# Fitting a nanobody to an acyl carrier protein

How does a binder cover greasy side chains while satisfying the charges right beside them? That is the problem posed by this site on an acyl carrier protein from Actinomycetes, where helix and loop residues mix methionine, leucine and phenylalanine with carboxylates and small polar groups. Our binder is a 122-residue nanobody. All structures and binding outcomes here are computed, and none has been measured.

Target sequence: MTTQPTDLDTLEKLVIQQIEEETGHQNVTLAGKLNELDMDSLTFSEVLMNLERQLGVGLDLVETFEINRDTSVADLLRAISAEL

Starting nanobody: QVQLVESGGGVVQAGGSLRLSCAASGSTSNILAYAWYRQAPGNVRRLVAAINRYIGWKNYEDSVRGRFTISRDNAENTVSLQMNSLKPEDTAIYYCNVILRDRATGIRPDSWGQGTQVTVSS

Co-folded model of the target and the binder:
């Protein structure tokens, strides 16, 4: 499902879908913490690579996204949205 | 498919600094992460540091944590390793490599490059 860059509801669904697909977790929510969802470095790359390809744009969060124990799906969504 | 060229090595006294650089070219679209490895004389090649392609997630070998910094140049497909407070035990040939999506269990696309020698004298 491809969306316009400014459609946050659609972007949210894509991000959650990719996290669920790559990690096997179900019922992922925006409040979910990435470290509790088994989001290791390579899984992050898999998710972002898939989103990059679905959105048709390059994503690069190296300088703008910090991850720690409290980082949530919502934080990731915001970082991705800012790159669109 | 991916070609990797390391540079920036040299001879430095203990306590000094060096910055290594690695340029990646070729089929780079499947890169998940960049990494630096080193091989000291008489030892196997070991991971030193890695950085995620898309986010600022970095990993370091314990012996270099706080002294080395891995970074990525977003425009040039270049990964760098800033090495501060160098010690004689950091003496090694340094290699970069990549982790590829379809070869997630592998450390390199095809082969190791020549590497760049770092020699730290006491």
């Amino acid at each position: 499902m491809t969306t316009q860059p400014t459609d946050l509801d659609t972007l949210e669904k894509l991000v959650i879908q990719q996290i669920e697909e790559e990690t096997g977790h179900q019922n992922v929510t925006l409040a979910g913490k990435l470290n509790e969802l088994d989001m290791d470095s390579l899984t992050f790359s898999e998710v972002l690579m898939n989103l990059e390809r679905q959105l048709g744009v390059g994503l690069d969060l190296v300088e703008t996204f910090e991850i720690n124990r409290d980082t949530s799906v919502a934080d990731l969504l915001r970082a991705i949205s800012a790159e669109l | 498919q991916v070609q990797l060229v390391e540079s920036g090595g040299g001879v430095v006294q203990a306590g000094g600094s060096l910055r290594l650089s690695c340029a990646a070219s070729g089929s780079t679209s499947n890169i998940l992460a960049y990494a630096w490895y080193r091989q000291a004389p008489g030892n196997v090649r070991r991971l030193v540091a890695a950085i995620n392609r898309y986010i600022g997630w970095k990993n370091y070998e314990d012996s270099v944590r706080g002294r080395f910094t891995i970074s990525r140049d977003n425009a040039e497909n270049t990964v760098s390793l800033q090495m501060n407070s160098l010690k004689p035990e950091d003496t090694a040939i340094y290699y970069c490599n990549v982790i590829l999506r379809d070869r997630a269990t592998g450390i390199r696309p095809d082969s190791w490059g020549q590497g760049t020698q770092v020699t730290v004298s006491s």

Residues are numbered sequentially along each chain, not by an antibody scheme. Each round makes substitutions in the incumbent, the best design so far, and is judged against it.

Round 1. Do S29R, R53Y, I55Y and G56L together compromise recognition of the target? Prediction: yes, severely. In the starting binder, S29 hydrogen-bonds through its backbone to target R53, and I55 rests against target F44, L61 and F65. The variant has no reliable modelled placement. Extra bulk in CDR2 may crowd the site, but no single substitution can be blamed.

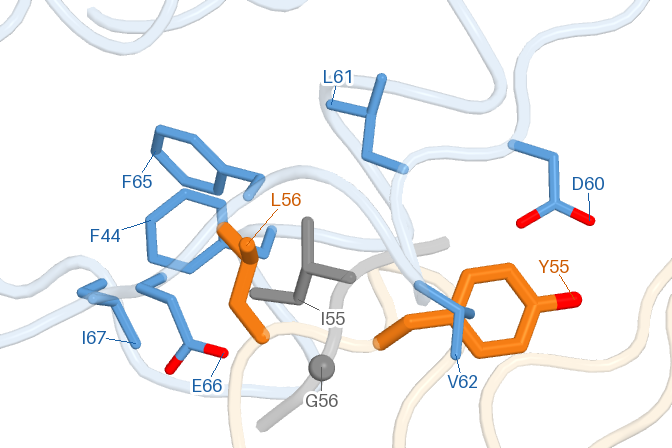
I55Y and G56L are laid onto the earlier pose near target F44, L61, V62 and F65, with old side chains gray, new ones orange and target residues blue. Here and below, any dashes link polar atoms that lie close in one sampled model; only those that persist from model to model count as bonds in the text.

Round 2. If you try S29L alone, what would you anticipate for binding? Prediction: a steep decline. This CDR1 substitution is enough to leave the complex without a convincing structure. Leucine could in principle make the same backbone hydrogen bond to target R53, so that contact does not explain the loss.

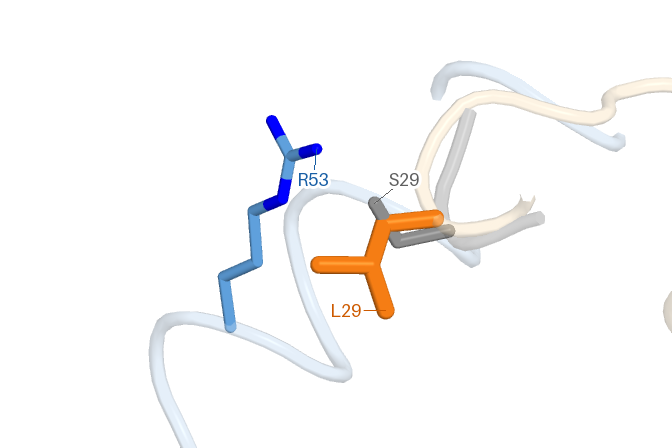
S29L is shown beside target R53.

Round 3. Does the L100M variant hold the target more tightly? Prediction: seemingly yes, and it becomes the incumbent. Neither side chain at this CDR3 position keeps in touch with the target, so the contacts leave the gain unexplained.

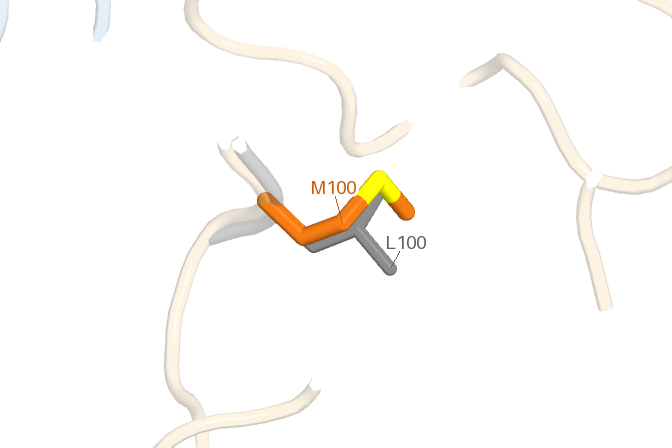
L100M is shown, with no target residue close enough to draw.

Round 4. Can you tell whether G56N compromises binding? Prediction: it strengthens it, and the substitution is kept. Glycine's backbone hydrogen bond with target F65 gives way to asparagine packing against target V62, while binder W57 loses touch with target M39. A modest polar side chain may suit the edge of this target loop.

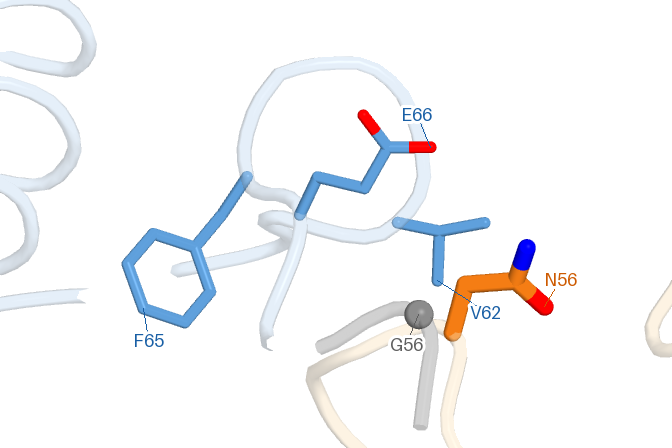
G56N is shown with target V62, F65 and E66.

Round 5. Does R108K strengthen the binder's hold? Prediction: no, binding stays roughly where it was, and the incumbent stands. The swap preserves a positive charge in CDR3, and neither residue makes a lasting target contact here.

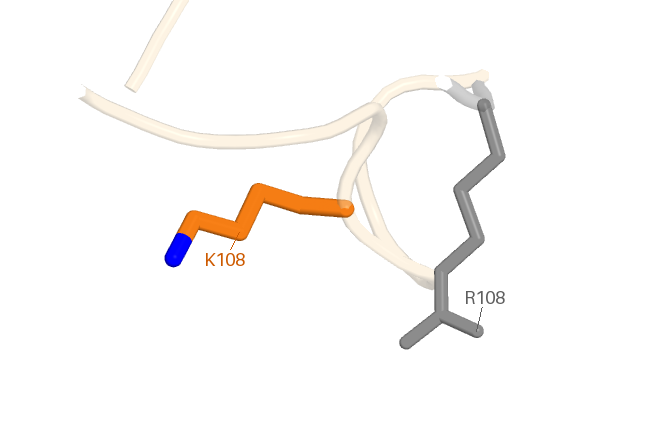
R108K is shown with the old binder laid onto the new pose and no target residue in range.

Round 6. Does W57V compromise recognition? Prediction: yes, recognition suffers, so tryptophan stays. Its broad ring system reaches from CDR2 across target D40, S41, F44 and I67, whereas valine only grazes S41 and I67. Binder R101 also loses its hydrogen bond to the backbone of target E46. Valine is probably too small to cover this patch.

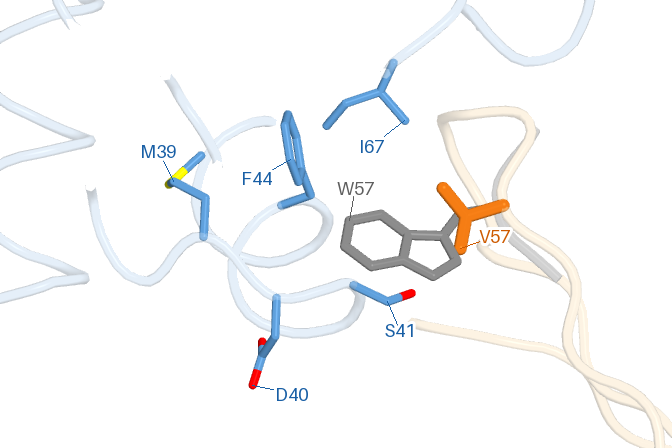
W57V is shown with target D40, S41, F44 and I67.

Round 7. What would you expect from R103I? Prediction: essentially no change in binding, and it is not adopted. Neither arginine nor isoleucine engages the target steadily from this CDR3 position, which may be why removing the charge matters so little.

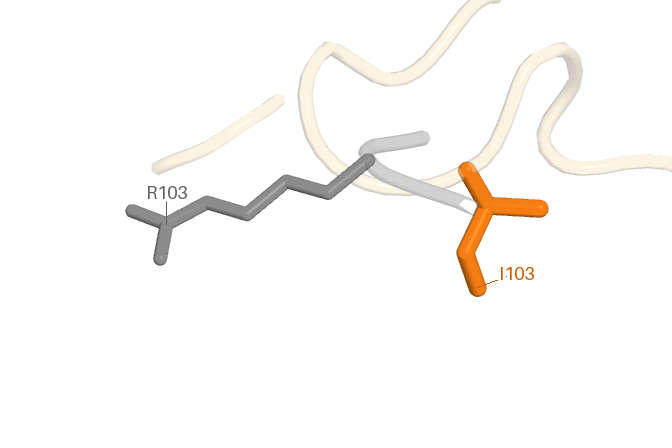
R103I is shown with the old binder laid onto the new pose and no target residue near enough to draw.

Round 8. Does the R101F variant grip the target more tightly? Prediction: seemingly not; its grip loosens sharply. The CDR3 arginine forms a salt bridge with target E46, hydrogen-bonds to that residue's backbone and to target N50, and lies against target M49. Phenylalanine keeps only the M49 contact. Those polar bonds appear to outweigh any repulsion between the arginine and nearby target R53.

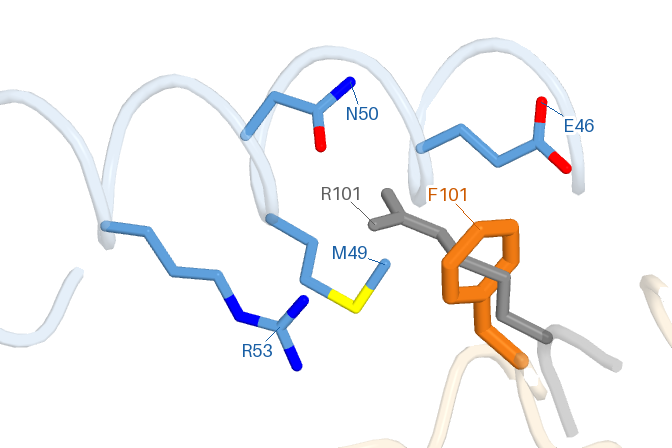
R101F is shown with target E46, M49, N50 and R53.

Round 9. Do S29T, I55D, N56L and W57Y together compromise binding? Prediction: yes, badly. The incumbent's residues 55 to 57 cover target F44, L61, V62, F65 and I67, and the variant finds no dependable fit. Putting aspartate's charge on that greasy surface is a plausible cause, though this round does not isolate it.

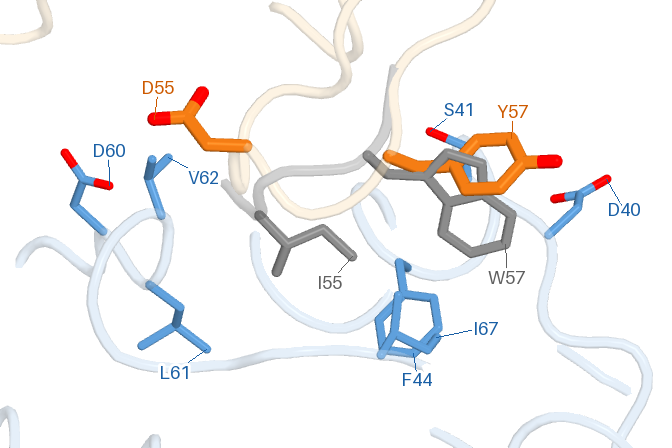
W57Y and I55D are laid onto the earlier pose near target D40, F44, L61 and I67.

Round 10. Does L32Y strengthen the hold on the target? Prediction: no, binding gets much weaker. The CDR1 leucine nestles against target S45, E46 and M49 and makes a backbone hydrogen bond to S45. With tyrosine, no clear binding mode emerges, perhaps because the ring cannot fit against the helix.

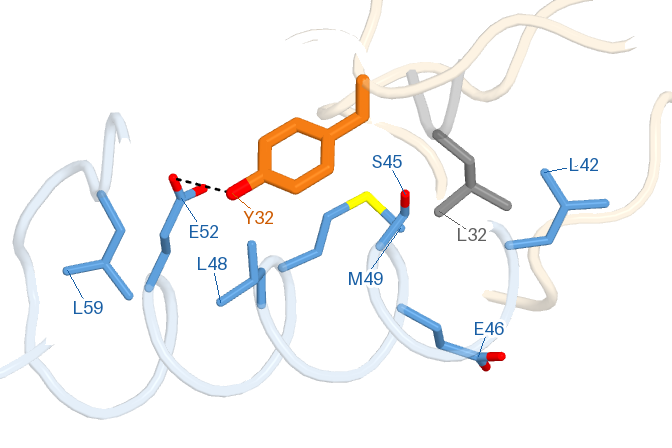
L32Y is shown with target L42, S45, E46 and M49.

Round 11. Does N56V compromise recognition? Prediction: yes, and asparagine stays. Valine keeps the contact with target V62, adds target E63, F65 and E66, and restores the backbone bond with F65. Binder W57 also regains target M39. However, binder R72 loses its salt bridge to target D60, and binder R101 its bond to the target E46 backbone. The local gains may cost more elsewhere than they are worth.

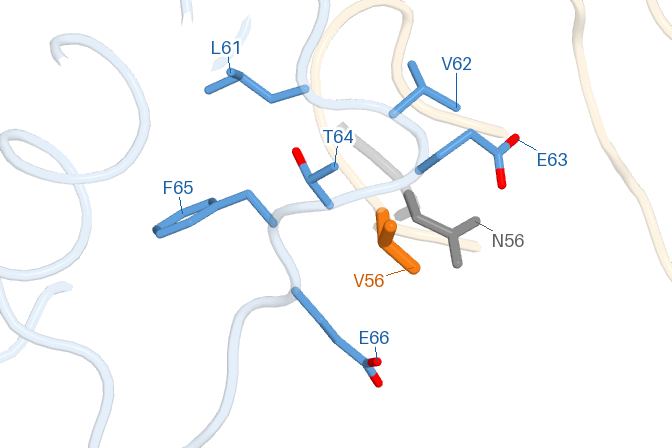
N56V is shown with target V62, E63, F65 and E66.

Round 12. If you try L32I, what happens to binding? Prediction: a large decline. Leucine's seat on target S45, E46 and M49 gives way to an uncertain placement of the whole binder. Isoleucine is the same size but branches closer to the backbone. Taken with the tyrosine result, this suggests that the position needs leucine's particular shape.

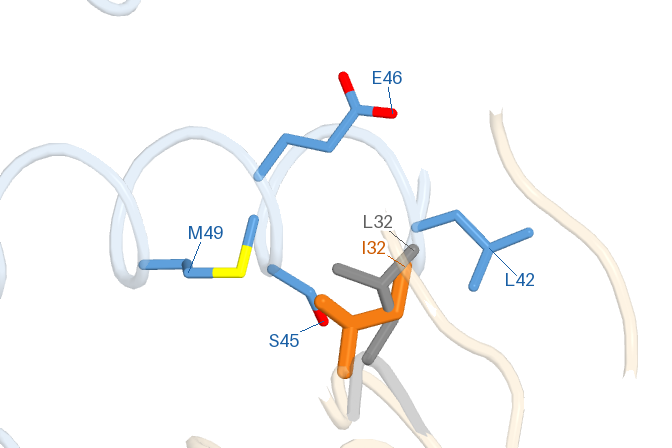
L32I is shown with target L42, S45, E46 and M49.

Round 13. Does the Y54Q variant hold on more tightly? Prediction: seemingly not; its grip is far looser. The CDR2 tyrosine lies among target S45, L48, M49, E52 and L59, hydrogen-bonds to E52, and pairs its backbone with target L61 and V62. The glutamine variant yields no trustworthy complex, probably because an amide cannot replace the ring's packing.

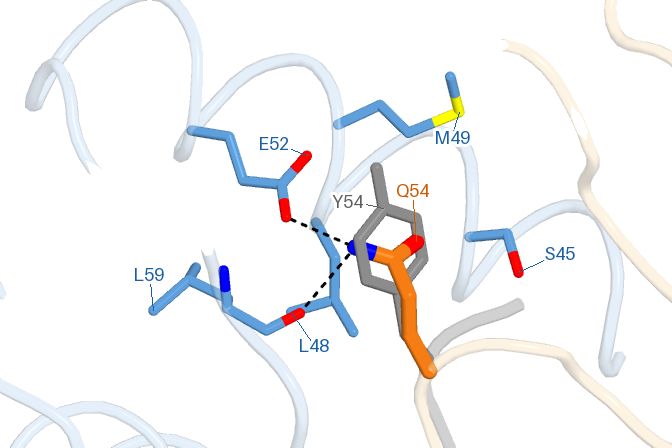
Y54Q is shown with target S45, L48, M49, E52 and L59.

Round 14. Can you tell whether Y54S, W57S, R101Y and I107R compromise binding? Prediction: they do, heavily. Binder I107 has no persistent target contact, but the other substitutions remove the aromatic rings at 54 and 57 and the charge paired with target E46. The binder's position becomes uncertain, in keeping with the earlier losses at those sites.

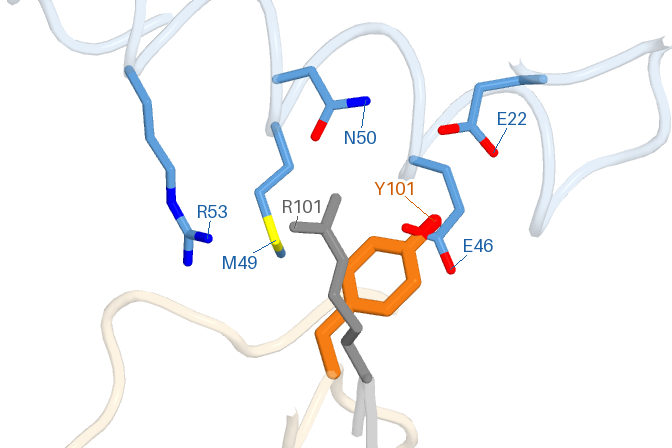
R101Y is laid onto the earlier pose near target E22, E46, M49, N50 and R53.

Round 15. Do N30L, R108K, P109G and D110E strengthen the binder's hold? Prediction: yes, and all are carried forward. Binder residue 30 gives up its hydrogen bond to target R53 and only brushes the surface, but K108 now lies against target L42 and forms a salt bridge with target E46. Binder residues 109 and 110 still make no steady contact. Since R108K alone changed little, its new neighbours may help CDR3 bring it into reach, though the credit belongs to the set.

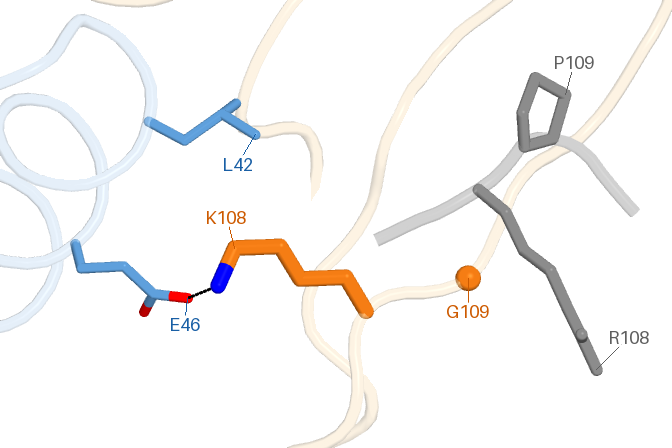
R108K and P109G are shown near target L42 and E46, with the old binder laid onto the new pose.

Round 16. Do S29G, I31F, L32F and Y54R compromise recognition? Prediction: yes, greatly. In the incumbent, S29 and I31 merely skim target M49, while L32 and Y54 sit firmly against the helix. The variant has no settled binding mode. Earlier rounds make positions 32 and 54 the likeliest causes.

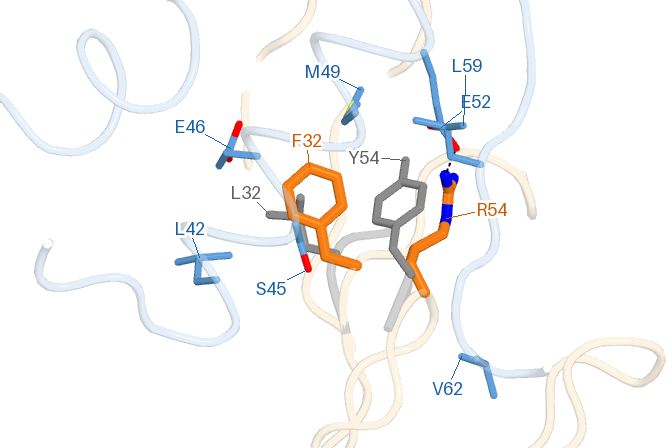
Y54R and L32F are shown with target S45, E46, M49, E52 and L59.

Round 17. What would you anticipate from L30N, N52D, W57S and K108R? Prediction: a large decline in binding, so the incumbent stands. Binder N30 regains its bond to target R53, and R108 keeps the salt bridge to target E46. But D52 retains only a bond to target S41, losing asparagine's bonds to the S41 backbone and to target S45, and S57 gives up nearly all of tryptophan's packing. Binder L32, Y54 and I55 shed contacts too. A new salt bridge from binder R101 to target E22 apparently cannot compensate.

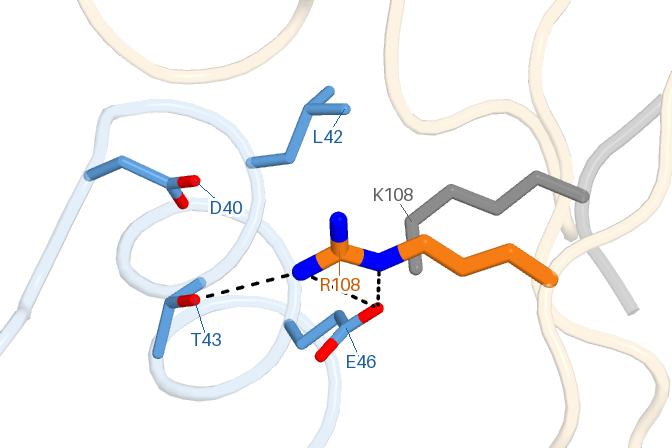
K108R is shown with target D40, L42, T43 and E46.

The best design is the one from round 15. It carries N30L, G56N, L100M, R108K, P109G and D110E, has a confidently modelled interface, and is predicted to bind far better than the starting nanobody.

Final nanobody: QVQLVESGGGVVQAGGSLRLSCAASGSTSLILAYAWYRQAPGNVRRLVAAINRYINWKNYEDSVRGRFTISRDNAENTVSLQMNSLKPEDTAIYYCNVIMRDRATGIKGESWGQGTQVTVSS

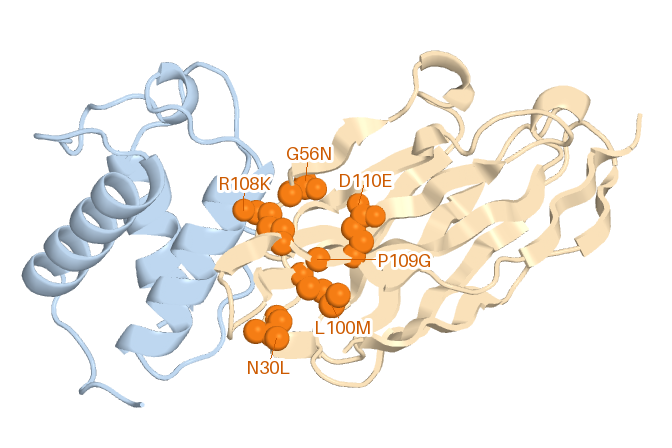
The final complex shows the target in pale blue and the binder in pale orange, with side chains that differ from the start as orange spheres.

So what does this target want? The predictions favor closely fitted hydrophobic side chains on the binder: leucine at 32 against the target helix, tyrosine at 54 between helix and loop, and tryptophan at 57 over target F44 and I67. Binder I55 extends that packing and N52 hydrogen-bonds to target S41 and S45, although neither is tested alone.

Around this core, the predictions favor polar partners. Binder N56 hydrogen-bonds to target E66 in the final model, framework R72 pairs with target D60, and R101 and K108 both meet target E46, the lysine only once its accompanying substitutions are present. Methionine at 100 is also preferred, for reasons the contacts do not reveal. The changes to avoid, by these predictions, are leucine at 29, valine at 56, a different shape at 32, loss of the rings at 54 or 57, and an aromatic ring in place of the charge at 101.